The target is an archaeal acylphosphatase, a small enzyme that hydrolyzes acyl phosphates. The binding site covers one face of a helix, the neighboring loops and part of a strand. An 87-residue minibinder meets it with two helices.

Target sequence: MQIRAIAIVHGKVQGVGFRAATRALALDLGVKGYVENLSDGTVRVVAEAEEDIMENFLKCIEARELFGKNIVSKMDVTRENATGEFNDFSILR

Starting binder: MSEELKRRLRRVLYEMLRGLRRSMREMQEIQDELEELLDEAMAAGDEEASKVFRRLIIAAAEIMFAIHGIQEYIKDRLKEEYGDEVP

In silico complex, binder last:
Amino acid sequence: MQIRAIAIVHGKVQGVGFRAATRALALDLGVKGYVENLSDGTVRVVAEAEEDIMENFLKCIEARELFGKNIVSKMDVTRENATGEFNDFSILR
Amino acid sequence: MSEELKRRLRRVLYEMLRGLRRSMREMQEIQDELEELLDEAMAAGDEEASKVFRRLIIAAAEIMFAIHGIQEYIKDRLKEEYGDEVP
Repeated sequence: MQIRAIAIVHGKVQGVGFRAATRALALDLGVKGYVENLSDGTVRVVAEAEEDIMENFLKCIEARELFGKNIVSKMDVTRENATGEFNDFSILR
Repeated sequence: MSEELKRRLRRVLYEMLRGLRRSMREMQEIQDELEELLDEAMAAGDEEASKVFRRLIIAAAEIMFAIHGIQEYIKDRLKEEYGDEVP
């Protein structure tokens, strides 16, 4: 069934094209929602998808590596019932 | 390390930082253009083009990640060797 995930993404995730990459990945997988930079240097991802698609999406976000190190240091994820409110995946500026 | 080598290294490290800042700006601009192309391809229903643009957007982010990592390495070298604090 459709679920909503709210992820707070930690690491070097601002100023490196992470939001655009997250949107491109979401569009590849059919995930709806949005991504935004937060003032504390983290990135918030709010997503809705079928549960198996959601888990693949979150895994892909977390698994990014550079020189053998992940650029995402941790993700805090809260899962809820989907509201169905999203029609696309956008970047909030 | 001799004083001459230290001076030359310091200069080269600052030149590298300037070059990397330019490259970061250019890659961000390219990624922005790719996002516009993606939006146009989606509006036209062109899934093959959309897939190419999504892959290129992700690749651009990987390049920007690498640029950042190298910038941080260089700043660490400047601090350790010369006491320079580069924001």

Every structure here, and every effect on binding, comes from computation rather than experiment. Each round mutates the working design, meaning the best binder so far.

## Round 1

Binder Leu5 makes no steady contact, while Glu35 touches target Ala20 and forms a salt bridge with Arg93. Does Leu5Glu + Glu35Leu raise, lower or preserve predicted binding?

It raises it, and both mutations are kept. Leu35 rests against target Ala20 and Ile91, and this nonpolar contact probably outweighs the lost salt bridge. Glu5 stays off the interface.

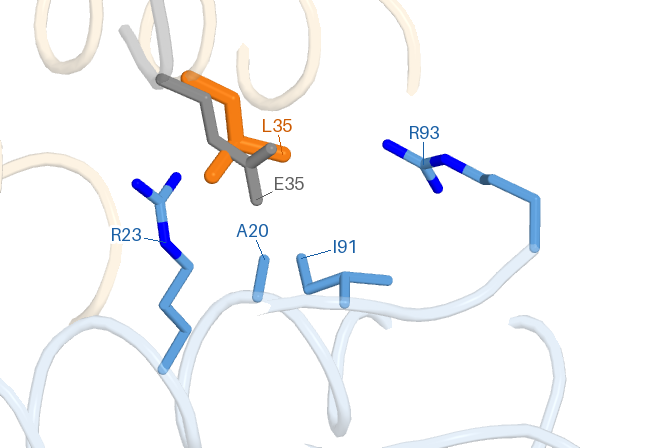
Glu35Leu near target Ala20, Arg23, Ile91 and Arg93, with the old side chain gray, the new one orange and target residues blue. These views use one predicted model apiece and draw its polar contacts as dashes; the text counts only contacts that most of the models share.

## Round 2

Binder Asp46 lies in a loop away from the target, and Ala61 only grazes target Val16, Gly17 and Ala21. Is Asp46Asn + Ala61Trp expected to gain affinity?

Yes, predicted affinity improves, and both carry forward. Trp61 reaches target Val16, Gly17, Phe18, Ala21, Arg64 and Ile71, apparently filling a hollow that alanine leaves empty. Nearby, binder Phe65 shifts toward target Lys12 and Leu66. Asn46 makes no steady contact.

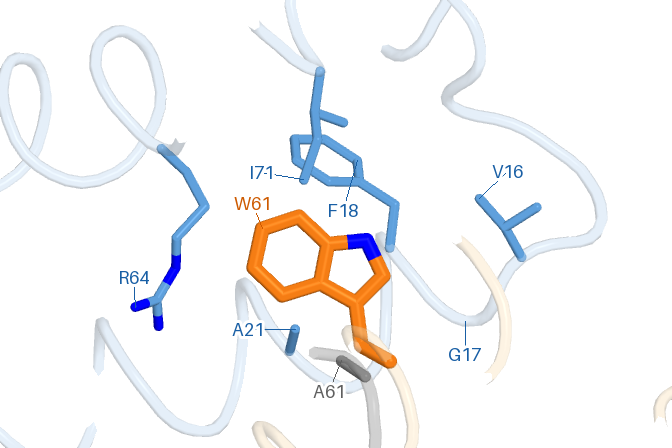
Ala61Trp among target Val16, Gly17, Phe18, Ala21, Arg64 and Ile71.

## Round 3

Binder Leu35 touches target Ala20 and Ile91, and binder Phe65 touches target Lys12, Leu66 and Ile71. With Leu35Phe + Phe65His, is binding predicted to drop?

Yes, sharply, and no reliable complex emerges. Phenylalanine may crowd position 35, or the more polar histidine may suit the greasy patch at 65 poorly.

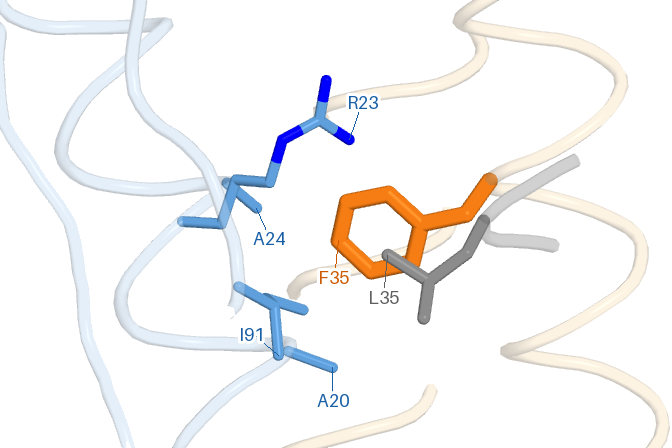
Leu35Phe near target Ala20, Arg23, Ala24 and Ile91.

## Round 4

Binder Trp61 fills the hollow by target Phe18, and Phe65 covers target Leu66 and Ile71. Is modelled binding diminished in Trp61Phe + Phe65Lys?

Yes, greatly, and the binder has no clear placement. The ring at 61 shrinks while a charge arrives on a nonpolar patch, and this round alone cannot separate the two.

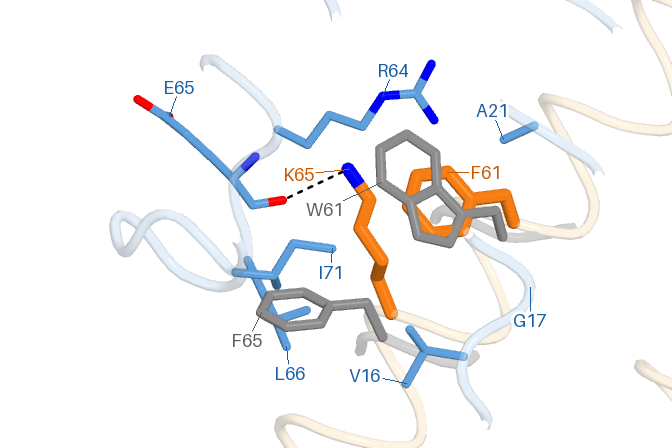
Trp61Phe + Phe65Lys with target Val16, Gly17, Ala21, Arg64, Glu65, Leu66 and Ile71.

## Round 5

Binder Gln28 hydrogen-bonds to the backbone of target Gly15, and Leu35 sits on target Ala20 and Ile91. Is Gln28Asp + Leu35Phe a weaker or stronger predicted partner?

Much weaker, it appears, with no dependable binding geometry. Aspartate is shorter and cannot donate a hydrogen bond. Phe35 also figures in two setbacks now, though never alone.

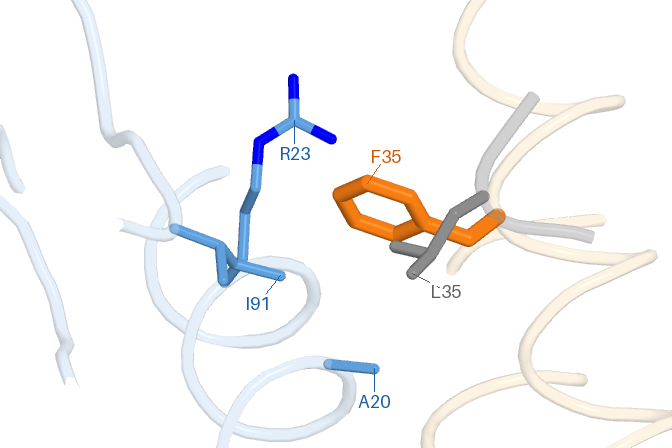
Leu35Phe beside target Ala20, Arg23 and Ile91.

## Round 6

Binder Gln31 hydrogen-bonds to the backbone of target Gly17 and touches Ala20, which binder Leu35 also covers. What does Gln31Arg + Leu35Gln do to predicted binding?

It lowers it steeply, leaving the docking uncertain. Arginine may be too long so near the target backbone, and glutamine at 35 sacrifices nonpolar surface.

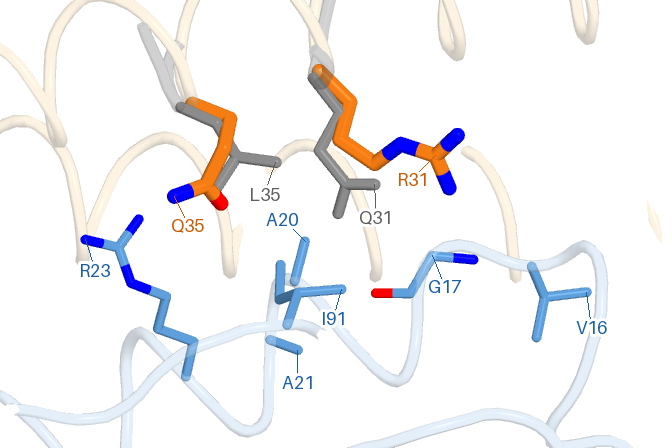
Gln31Arg + Leu35Gln laid onto the earlier design's pose, with target Val16, Gly17, Ala20, Ala21, Arg23 and Ile91.

## Round 7

Binder Gln31 holds the backbone of target Gly17, and binder His68 leans on target Lys12. Should Gln31Trp + His68Ser bring a gain in computed affinity?

No, it brings a large loss and no trustworthy complex. Tryptophan probably cannot reproduce glutamine's close fit, and serine may be too short to reach the lysine.

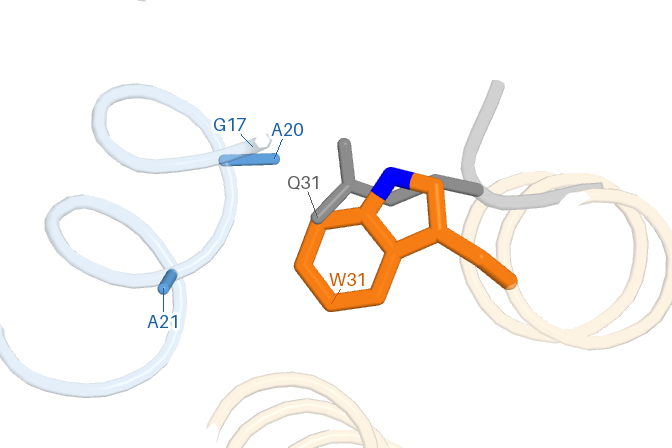
Gln31Trp near target Gly17, Ala20 and Ala21.

## Round 8

Binder Trp61 and Phe65 both touch target Ile71. Suppose we introduce Trp61Tyr + Phe65Arg: is binding predicted to fall?

Yes, a long way, and the binder's position is unresolved. Both mutations bring polar groups to largely nonpolar surface, and arginine may also be repelled by target Lys12.

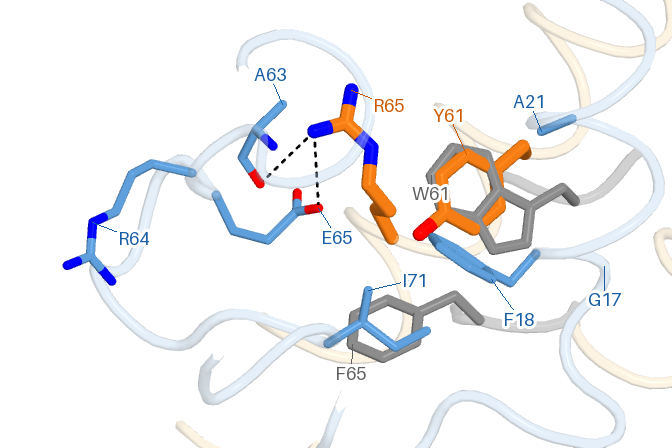
Trp61Tyr + Phe65Arg with target Gly17, Phe18, Ala21, Ala63, Arg64, Glu65 and Ile71.

## Round 9

Binder Trp61 occupies the hollow, while Gly69 has no steady contact. Does Trp61Phe + Gly69Leu diminish predicted binding?

No, it enhances it, and both join the working design. Phe61 keeps tryptophan's partners and adds target Leu66, while Leu69 reaches target Phe67 and Lys69. Leucine also favors a helix more than glycine does. Since Phe61 is tolerated here, Lys65 becomes the likelier cause of the loss in round 4.

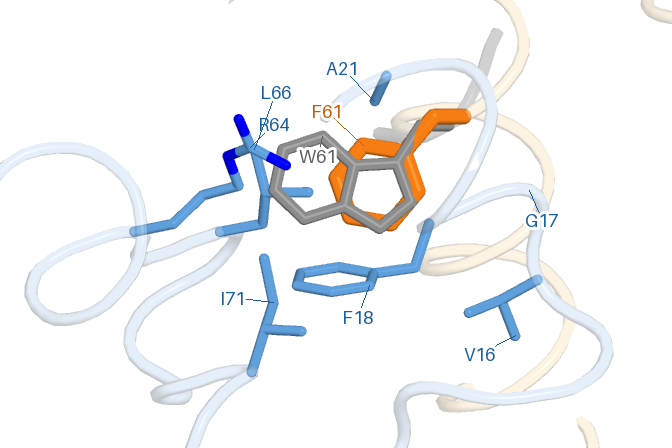
Trp61Phe among target Val16, Gly17, Phe18, Ala21, Arg64, Leu66 and Ile71.

## Round 10

Binder Lys6 is off the interface, and Glu62 touches target Leu66. Is Lys6Arg + Glu62Tyr a weaker or stronger partner in the prediction?

Stronger, it appears, and both are kept. Tyr62 spans target Leu66 and Ile71, plausibly a better cover for them than a carboxylate, although binder Ala66 and Leu69 lose touch with target Phe67. Arg6 makes no steady contact.

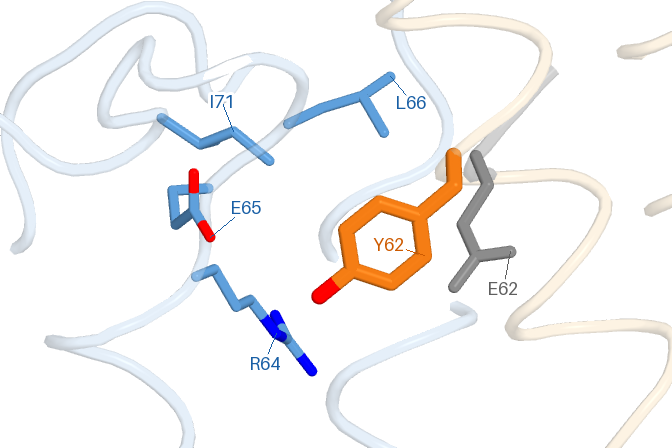
Glu62Tyr near target Arg64, Glu65, Leu66 and Ile71.

## Round 11

Binder Gln31 bonds to the backbone of target Gly17, and Met64 touches target Val16. Will Gln31Leu + Met64Tyr raise, lower or preserve modelled binding?

It lowers it markedly. Tyr64 gains a hydrogen bond to the backbone of target Gly15, but binder Gln28 loses its own, and Leu31 retains only target Ala20. The new bond seemingly cannot replace the glutamines' hold on this loop.

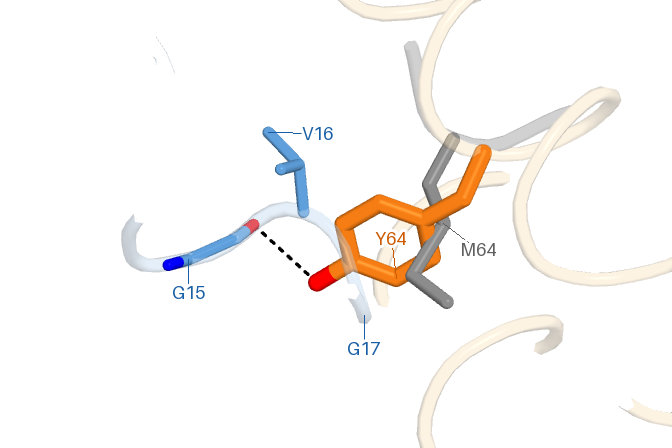
Met64Tyr beside target Gly15, Val16 and Gly17.

## Round 12

Binder Gln31 meets target Gly17 and Ala20, and Phe61 sits in the neighboring hollow. Does Gln31Asp + Phe61Tyr improve predicted affinity?

No, it reduces it greatly. Tyr61 keeps the same partners, but Asp31 loses the hydrogen bond and hardly reaches the target. That points toward position 31, though burying tyrosine's hydroxyl could also cost something.

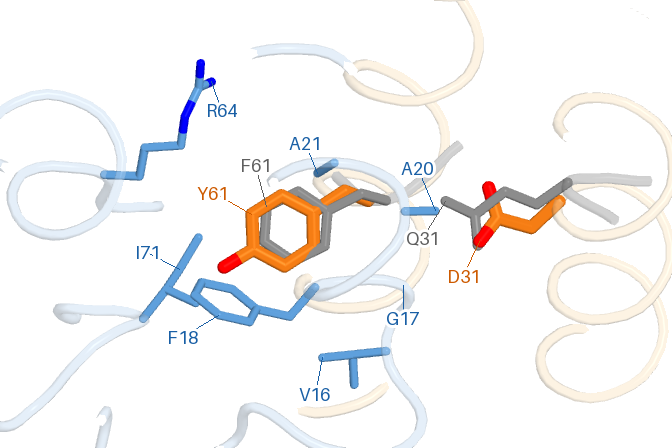
Gln31Asp + Phe61Tyr with target Val16, Gly17, Phe18, Ala20, Ala21, Arg64 and Ile71.

## Round 13

Binder Asp39 forms a salt bridge with target Arg23, and Ile57 covers target Ala20 and Ala24. Given Asp39Ser + Ile57Thr, is binding expected to drop?

Yes, a severe drop is predicted, with no convincing arrangement of the chains. Serine gives up the charge and threonine offers the alanines less nonpolar surface; either could matter.

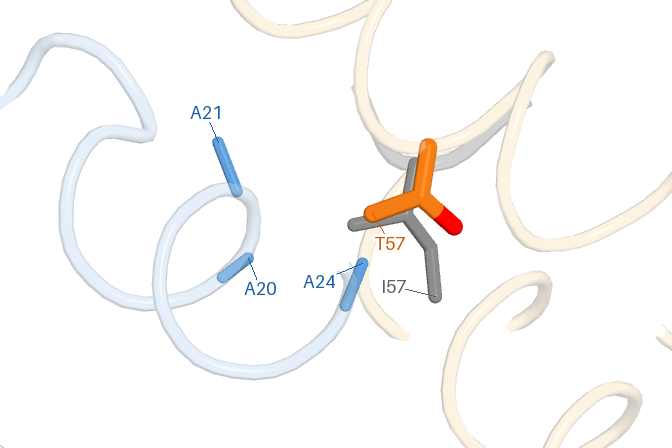
Ile57Thr near target Ala20, Ala21 and Ala24.

## Round 14

Binder Arg54 lies along target Ala24 and Leu27 and forms a salt bridge with Asp28, while binder Leu69 touches target Lys69. Is computed binding diminished by Arg54Lys + Leu69Met?

No, it is about level, so the working design stays. Lys54 keeps the packing without the salt bridge, and Met69 moves to target Leu66 and Phe67. The bridge may be dispensable, or methionine may offset its loss.

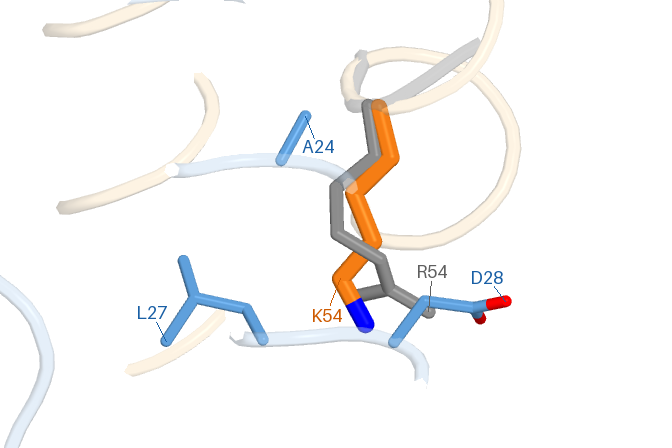
Arg54Lys beside target Ala24, Leu27 and Asp28.

## Round 15

Binder Arg54 pairs with target Asp28, and Phe61 nestles by target Phe18. Is Arg54Leu + Phe61Ile predicted to be a weaker or stronger partner?

Far weaker, it appears, with no settled binding mode. Leucine removes the positive charge that lysine preserved, and branched isoleucine may fit the hollow worse than a flat ring.

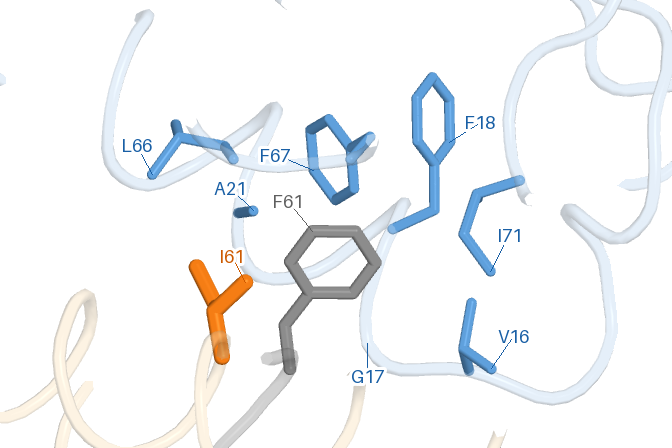
Phe61Ile with target Val16, Gly17, Phe18, Ala21, Leu66, Phe67 and Ile71.

## Round 16

Binder Leu35 touches target Ala20 and Ile91, and Tyr62 touches target Leu66 and Ile71. How does Leu35Glu + Tyr62Glu, restoring both original glutamates, affect predicted binding?

It lowers it. Glu35 finds a salt bridge with target Arg23, but contact with Ile91 goes, and Glu62 misses target Ile71. Together with rounds 1 and 10, this suggests that nonpolar coverage is worth more here than charge.

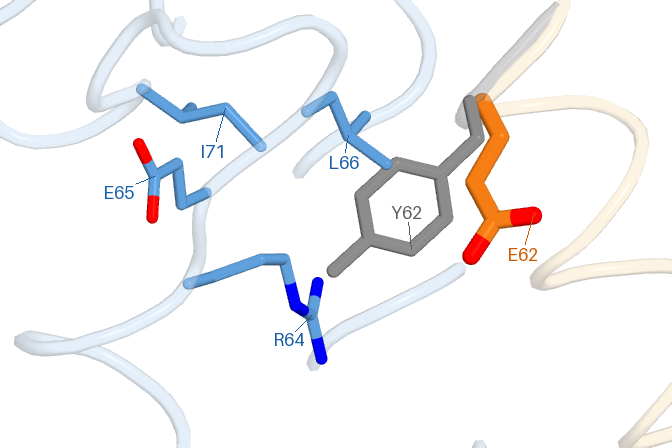
Tyr62Glu near target Arg64, Glu65, Leu66 and Ile71.

## Round 17

Binder Gln31 bonds to target Gly17, and Phe65 touches target Lys12, Leu66, Lys69 and Ile71. Is Gln31Asn + Phe65Met a predicted gain in affinity?

No, it is a large loss. Asn31, one carbon shorter, makes no steady contact, suggesting that reach matters as well as the amide. Met65 keeps target Ile71 but trades its other partners for Val16 and Phe67, so it may share the blame.

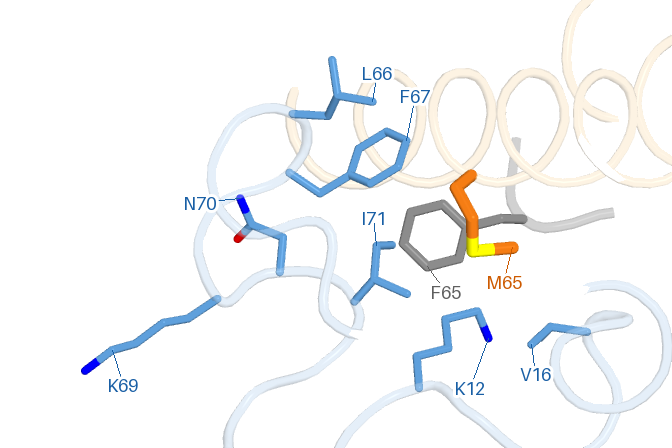
Phe65Met among target Lys12, Val16, Leu66, Phe67, Lys69, Asn70 and Ile71.

## What the target wants

The best design is that of round 10, carrying Leu5Glu + Lys6Arg + Glu35Leu + Asp46Asn + Ala61Phe + Glu62Tyr + Gly69Leu. Its interface is modelled with confidence, and it is predicted to bind far better than the start.

Final binder: MSEEERRRLRRVLYEMLRGLRRSMREMQEIQDELLELLDEAMAAGNEEASKVFRRLIIAAFYIMFAIHLIQEYIKDRLKEEYGDEVP

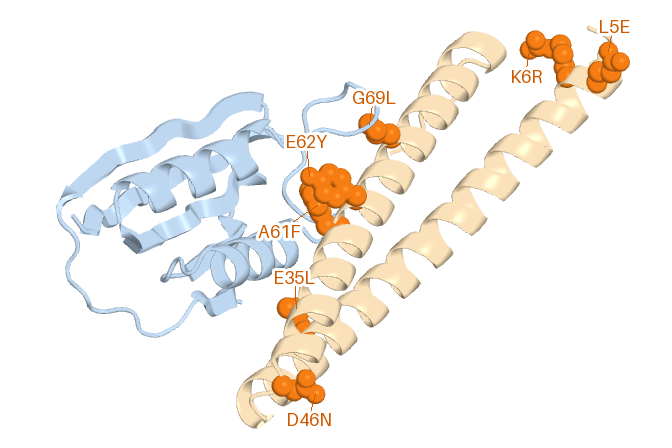
The whole final complex, with the target pale blue, the binder pale orange and side chains that differ from the start as orange spheres.

The predictions favor an aromatic cluster on the binder's second helix: Phe61 in the hollow by target Phe18, with Tyr62 and Phe65 over target Leu66 and Ile71. Leucine or methionine suits binder position 69. Against the target's helix, they favor aliphatic Leu35, Ile57 and Ile58, flanked by Asp39 facing target Arg23 and a long positive side chain at 54 facing target Asp28. Binder Gln28 and Gln31 supply hydrogen bonds to the backbone of target Gly15 and Gly17.

Mutations always come in pairs here, so individual contributions remain inferences. Still, the predictions argue against replacing binder Gln31, putting polar or charged groups at 65, adding bulk or polarity at 35, or trading nonpolar coverage for a salt bridge.